The target is a bacterial 7-cyano-7-deazaguanine synthase.

Target sequence: MKAVILLSGGLDSSTILYKAKADGCECHAISFDYQQRHRQELQSALTVAKKAAIAKHQVVNFDLRQWGGSALTDDAIDLPQQRSLDEMSQNIPVTYVPARNTIFLSFALGYAEAIAAERVYIGVNALDYSGYPDCRPDYIEAMQEVFRLGTKQGREGQPIKIVAPLINLKKTEIIQLGNELGVPWELTWSCYAGNDVACGVCDSCRLRLAAFAELGLVDPLVYA

Starting binder sequence: GKNKRPLAMIKLTGKDPEEEVKQAIEKLEEYKKYYEKKGIKFKIPSKEELLKVVKQARKADDKDNMLLVVRNGKLYLEKKPKQ

Structure prediction before any mutation:
């Protein structure tokens, strides 16, 4: 059956792509270019999708910075332009895109309805990124209701299902699952630093490296 | 990039320090093979250096959460990141 896969190119999103393949789905991946700072993750999404030989990979382009003065953190380009001392107000948290999964799931729903897909896979994980409101099970339940009410097939009793297979897994368990599924870890990207080589010192890199070490495995990325 | 600095990370198990060092060397040889296939030299610290750091790890307050890190031939002891 057709499934839409939210594929960012990281460890988690690549694992859910391979999980959907193992579930017997015809996989249609969707990735987002919203003017994020490090584009290496998007390149990894393209490479992973190509390696997985999936049916189709869509990239949706938009610029969340267009909202200007929204709950989004303005990037460093905007701050210097507005005289870096305007407010001394680093009130807006640095890097997180508010409502991001809601935005992503909304695009995924529209795409899923258009192609008559039965499932949308999302790689949310509540344990590693604790406290993010759009990664919790109750958030997923609410979005499932949106999928039911907001589509013809949902109103007819066949709602598009949100599948979040990693939501309660530790990073080590995600790696174990991905190993069983054949995820090519060397093609995935976890680093937030924005360089062409993973830094090995940011929280994301360290969580990944520690999880591989706990399993007695070599992480196949080259680090700076 | 030219500034590749190979990294290895090994969980310490709290076993006998000599056995821990033996197992660490075996894992570091796996890392060395991996990096050399990619054209990157990976220097394994001496057994003596490894034993010294493993013994230090056993004295740490949170010794069960310690990781042995090799970066660019240098040896470090680090805490496991919070889960």

Every structure and every effect on binding described here comes from computation, not from experiment.

We begin with L to I at position 67 and K to I at position 80, which are predicted to make the binder bind worse. In the template, our best design so far, L67 rests against target A210 and K80 forms a salt bridge with target E214. The variant has no reliable pose. Isoleucine cannot pair with a glutamate, a plausible cost, but we cannot separate the two mutations.

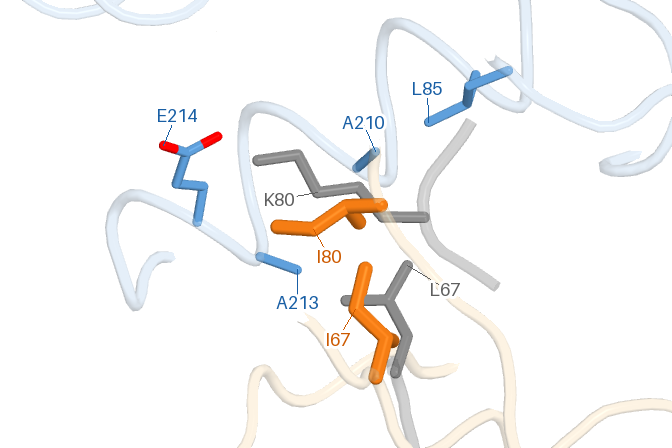
L to I at 67 and K to I at 80 near target A210 and E214, with old side chains gray, new ones orange and target residues blue. In every panel, a dashed line is a polar contact in that particular model; the text follows the consensus of the predictions, so the two can differ.

For M to I at position 9, E to Y at 30 and K to Q at 79, the predicted verdict is strongly unfavorable. The binder's M9 lies against target L209, A210 and A213, while its E30 and K79 only graze the target. A branched isoleucine may fit that patch poorly, though without a dependable pose this is conjecture.

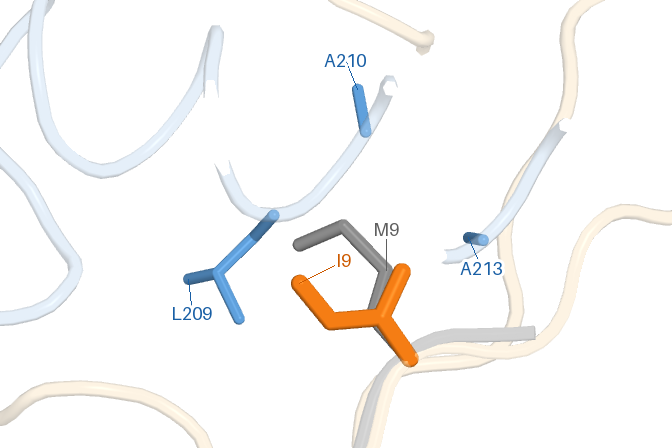
M to I at 9, with the variant laid onto the earlier pose, beside target L209, A210 and A213.

Following M to Y at position 9 alone, the complex shows essentially unchanged predicted binding. The tyrosine keeps target L209 but gives up A210 and A213. An aromatic ring seems tolerated here, but the template stays as it is.

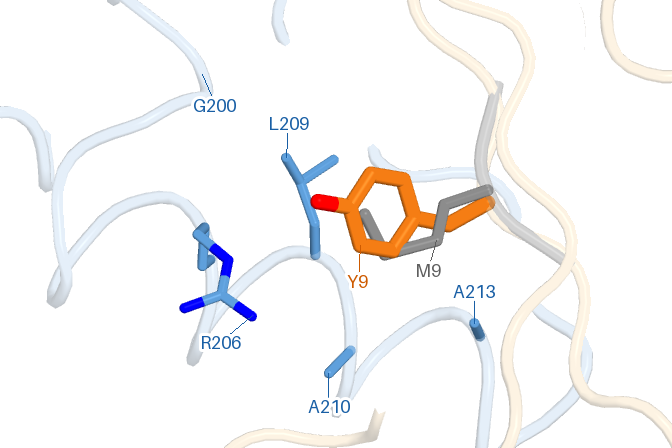
M to Y at 9, near target L209, A210 and A213.

Changing G to F at position 1, E to Y at 78 and K to R at 79 weakens predicted binding. In the template, G1 and K79 hardly reach the target, whereas E78 pairs with target R206. Losing that charge may matter, but the variant's placement is too uncertain to tell.

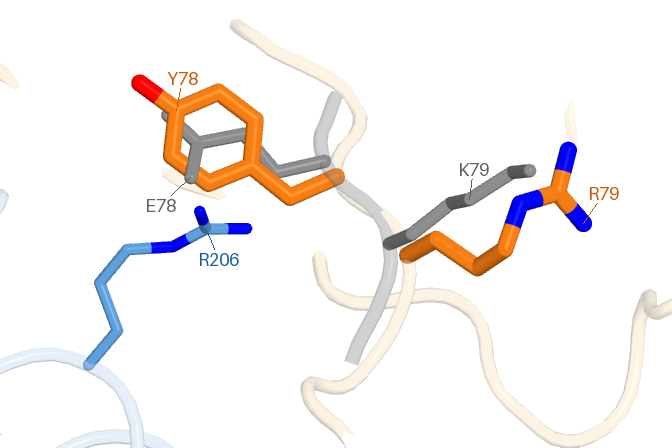
E to Y at 78 and K to R at 79, near target R206.

Looking at Y to F at position 76, the computed verdict is favorable. Neither residue steadily touches the target, so the effect is presumably indirect. Elsewhere, binder L7 gains target G200, binder K27 gains V218, and binder K4 moves from V222 to A224, while R5 and M9 of the binder lose some packing. F76 joins the template.

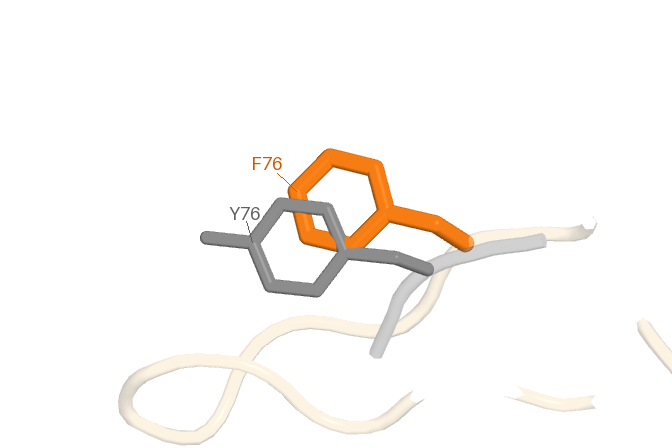
Y to F at 76, with no target residue close enough to draw.

After Y to Q at position 31 and K to R at 38, modelled binding is greatly impaired. Both sit in the binder's first helix, with Y31 against target V218 and K38 against target V222. No trustworthy pose emerges, and either mutation could have disturbed this nonpolar packing.

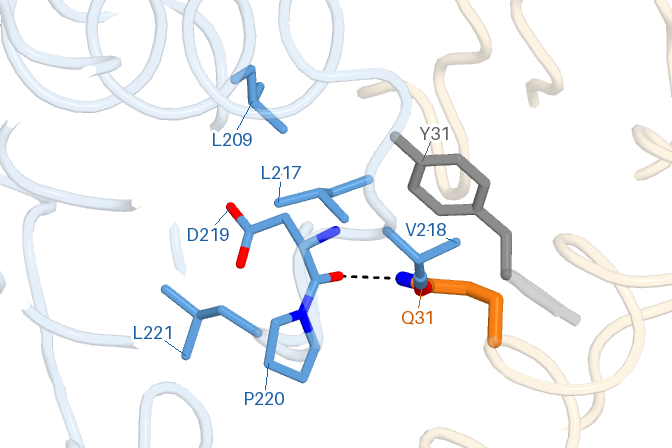
Y to Q at 31, near target V218, D219, P220 and L221.

The next step, R to A at position 5, K to V at 27 and Y to Q at 31, is expected to make binding worse. Binder position 5 is marginal before and after. V27 cannot reproduce the lysine's hydrogen bond to the backbone of target G216, and only skims V218. Q31 keeps V218 and adds hydrogen bonds to the target backbone at D219 and L221. Notice that new hydrogen bonds do not guarantee a better design.

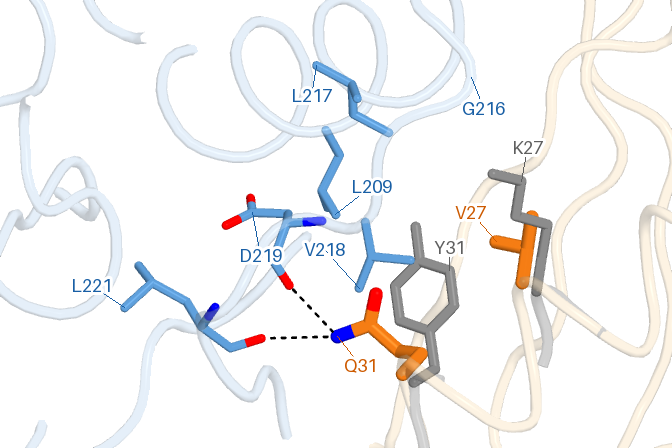
Y to Q at 31 and K to V at 27, near target G216, V218, D219 and L221.

With Y to F at position 35, the predicted verdict is unfavorable. In the template, this helix residue packs against target V222 and Y223 and hydrogen-bonds to the Y223 backbone. Phenylalanine holds no steady contact, and other contacts rearrange. Since only the hydroxyl is removed, we infer that it anchors the ring.

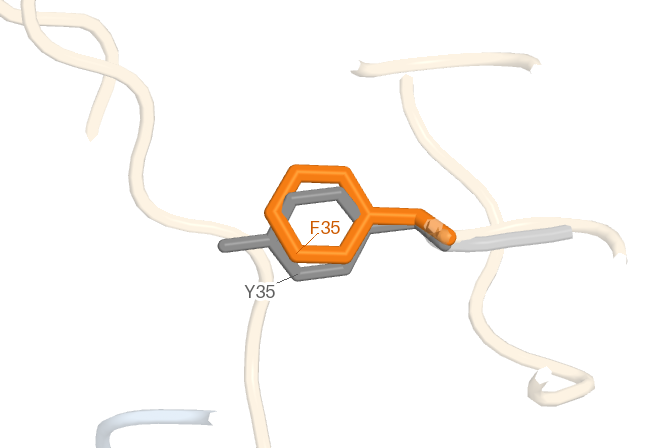
Y to F at 35, with the old binder laid onto the new pose and no target residue close enough to draw.

Following K to S at position 4 and L to I at 50, predicted binding is impaired. The binder's K4 reaches from a loop to target A224, which the short serine only brushes. Position 50 makes no lasting target contact in either form. Binder I40 gains target V222, but the hydrogen bond from binder Y35 disappears, as does some packing by L7 and K27.

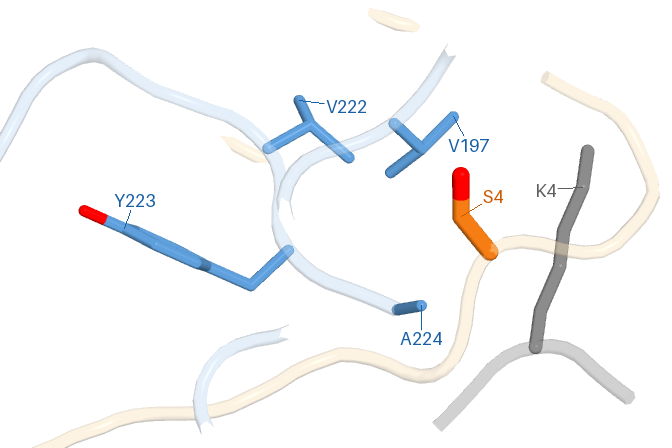
K to S at 4, near target V197, V222, Y223 and A224.

Pairing K to R at position 38 with L to I at 50 makes the binder bind far worse in the model. The template's K38 lies along target V222, and the variant again cannot be placed reliably. Both designs with R38 behave this way, which suggests that arginine's broad head fits poorly despite the conserved charge. It is never tested alone, however.

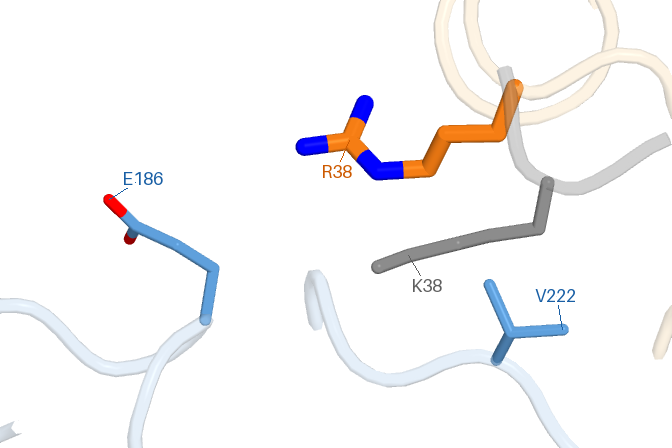
K to R at 38, near target E186 and V222.

For M to Y at position 9 with Y to Q at 31, the computed verdict is strongly unfavorable. The binder's Y9 retains target L209 but loses A210, and its Q31 only grazes V218 and D219. Binder K27 also loses V218. Because Y9 was neutral on an earlier template, and every Q31 design falls behind, the missing ring at 31 is the likelier cause.

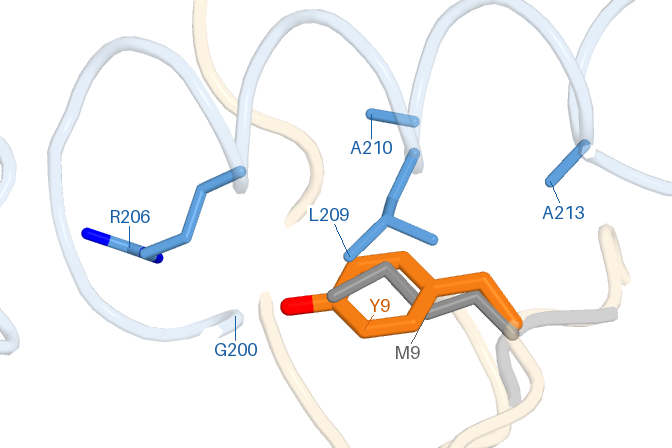
M to Y at 9, near target R206, L209 and A210.

After E to D at position 78 and P to R at 81, the complex shows poorer predicted binding. D78 forms a salt bridge with target R206, which E78 only just reaches in this template. R81 trades the proline's contact with target A210 for L85, and binder Q83 loses its hydrogen bond to the target's K171 backbone. Perhaps the rigid proline helps position this tail.

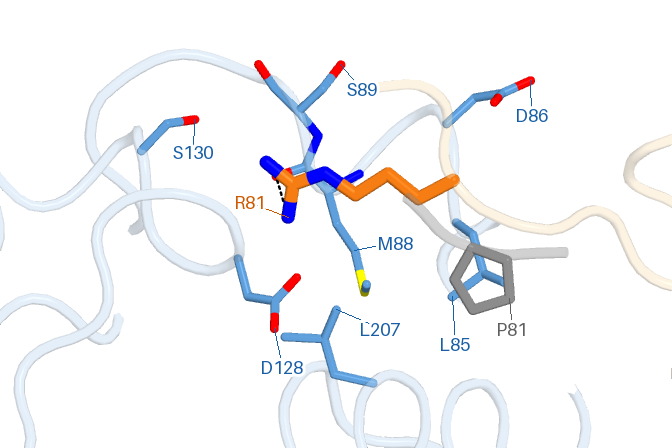
P to R at 81, near target L85, D86 and L207.

Changing P to G at position 6, I to R at 40 and D to P at 61 is predicted to make binding far better. All lie in binder loops. I40 only skims target V222, whereas the longer R40 packs against target V197. Position 6 stays peripheral, position 61 has no steady contact, and binder K27 loses target V218. The arginine's reach may help, as may altered loop flexibility, but none is tested separately. All three enter the template.

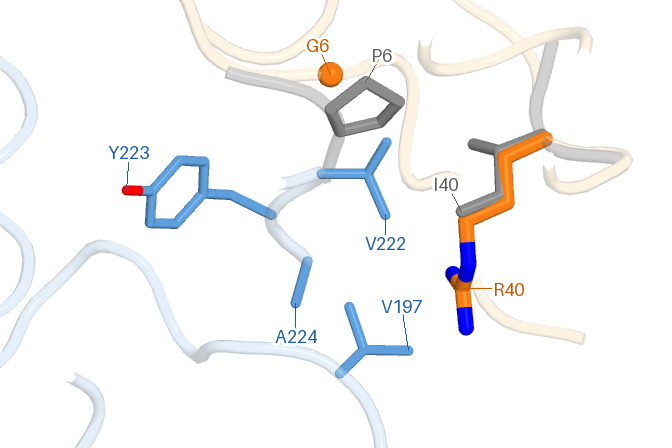
I to R at 40 and P to G at 6, near target V197, V222, Y223 and A224.

Looking at M to Y at position 9 with Y to V at 34, the predicted verdict is favorable. This time the binder's Y9 keeps both target L209 and A210. V34 retains target P220 and releases V218, which binder K27 regains. At target E214, binder K11 swaps its salt bridge for a backbone hydrogen bond, and binder K80 adds packing. A smaller residue at 34 may let the helix settle differently, though the credit cannot be divided. Both mutations are carried forward.

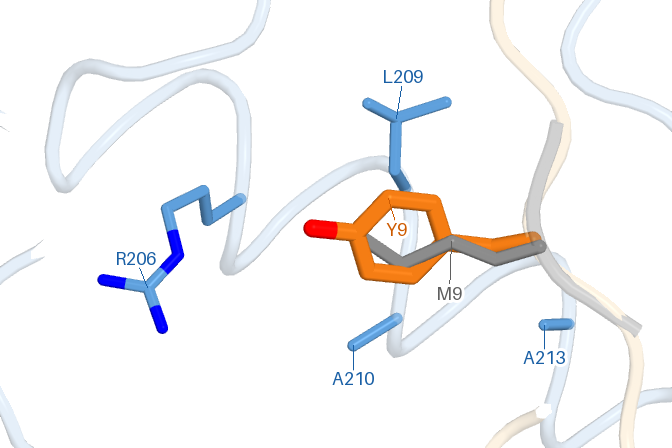
M to Y at 9, near target R206, L209, A210 and A213.

Following Y to I at position 35, modelled binding is severely impaired. Isoleucine still touches target V222 but loses the hydrogen bond to the Y223 backbone, and binder K27 and E30 slip off target V218. As with phenylalanine, a nonpolar side chain seems unable to replace the tyrosine's hydroxyl.

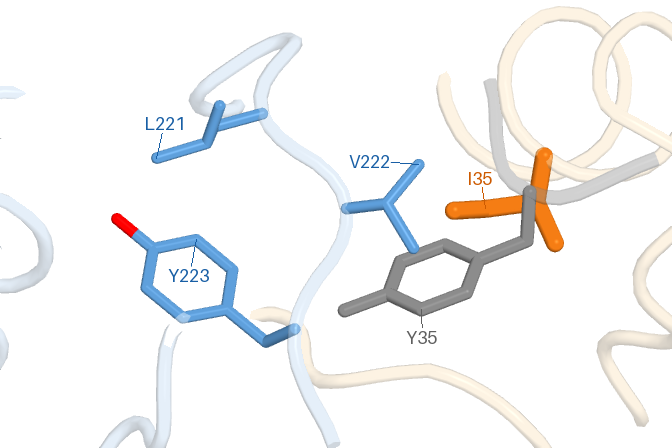
Y to I at 35, near target L221, V222 and Y223.

The best design overall therefore carries G6, Y9, V34, R40, P61 and F76. It has a confidently modelled interface and far better predicted binding than the start.

Final binder sequence: GKNKRGLAYIKLTGKDPEEEVKQAIEKLEEYKKVYEKKGRKFKIPSKEELLKVVKQARKAPDKDNMLLVVRNGKLFLEKKPKQ

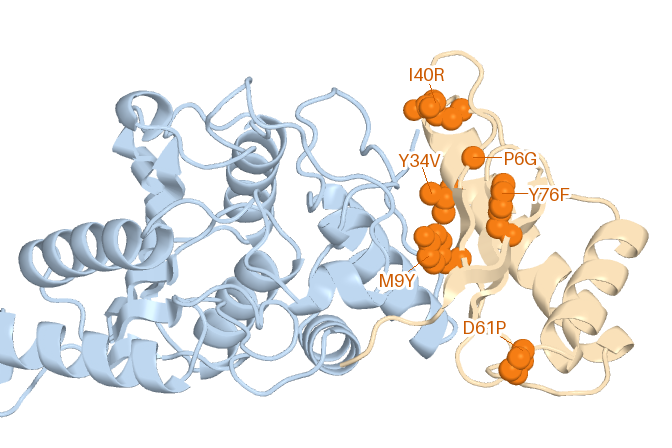
The whole final complex, with the target pale blue, the binder pale orange and side chains that differ from the start as orange spheres.

What does this target want? Along its C-terminal loop, the predictions favor a binder helix combining packing with hydrogen bonds to the target backbone. The clearest requirement is tyrosine at 35, against target V222 and Y223. They also favor keeping Y31 on target V218, K27 reaching G216 and K38 along V222, while a small valine at 34 suffices for P220.

Over target L209 and A210, the favored designs place nonpolar surface from binder L7, L67, P81 and methionine or tyrosine at 9. Charges flank this patch, with binder K80 pairing with target E214 and binder E78 with R206. Keep F76 too, and keep G6, R40 and P61 as a group.

The predictions argue against phenylalanine or isoleucine at binder position 35. With less certainty, since these appear only alongside other mutations, they also disfavor glutamine at 31, arginine at 38, isoleucine at 9 and removing the charges at 78 and 80.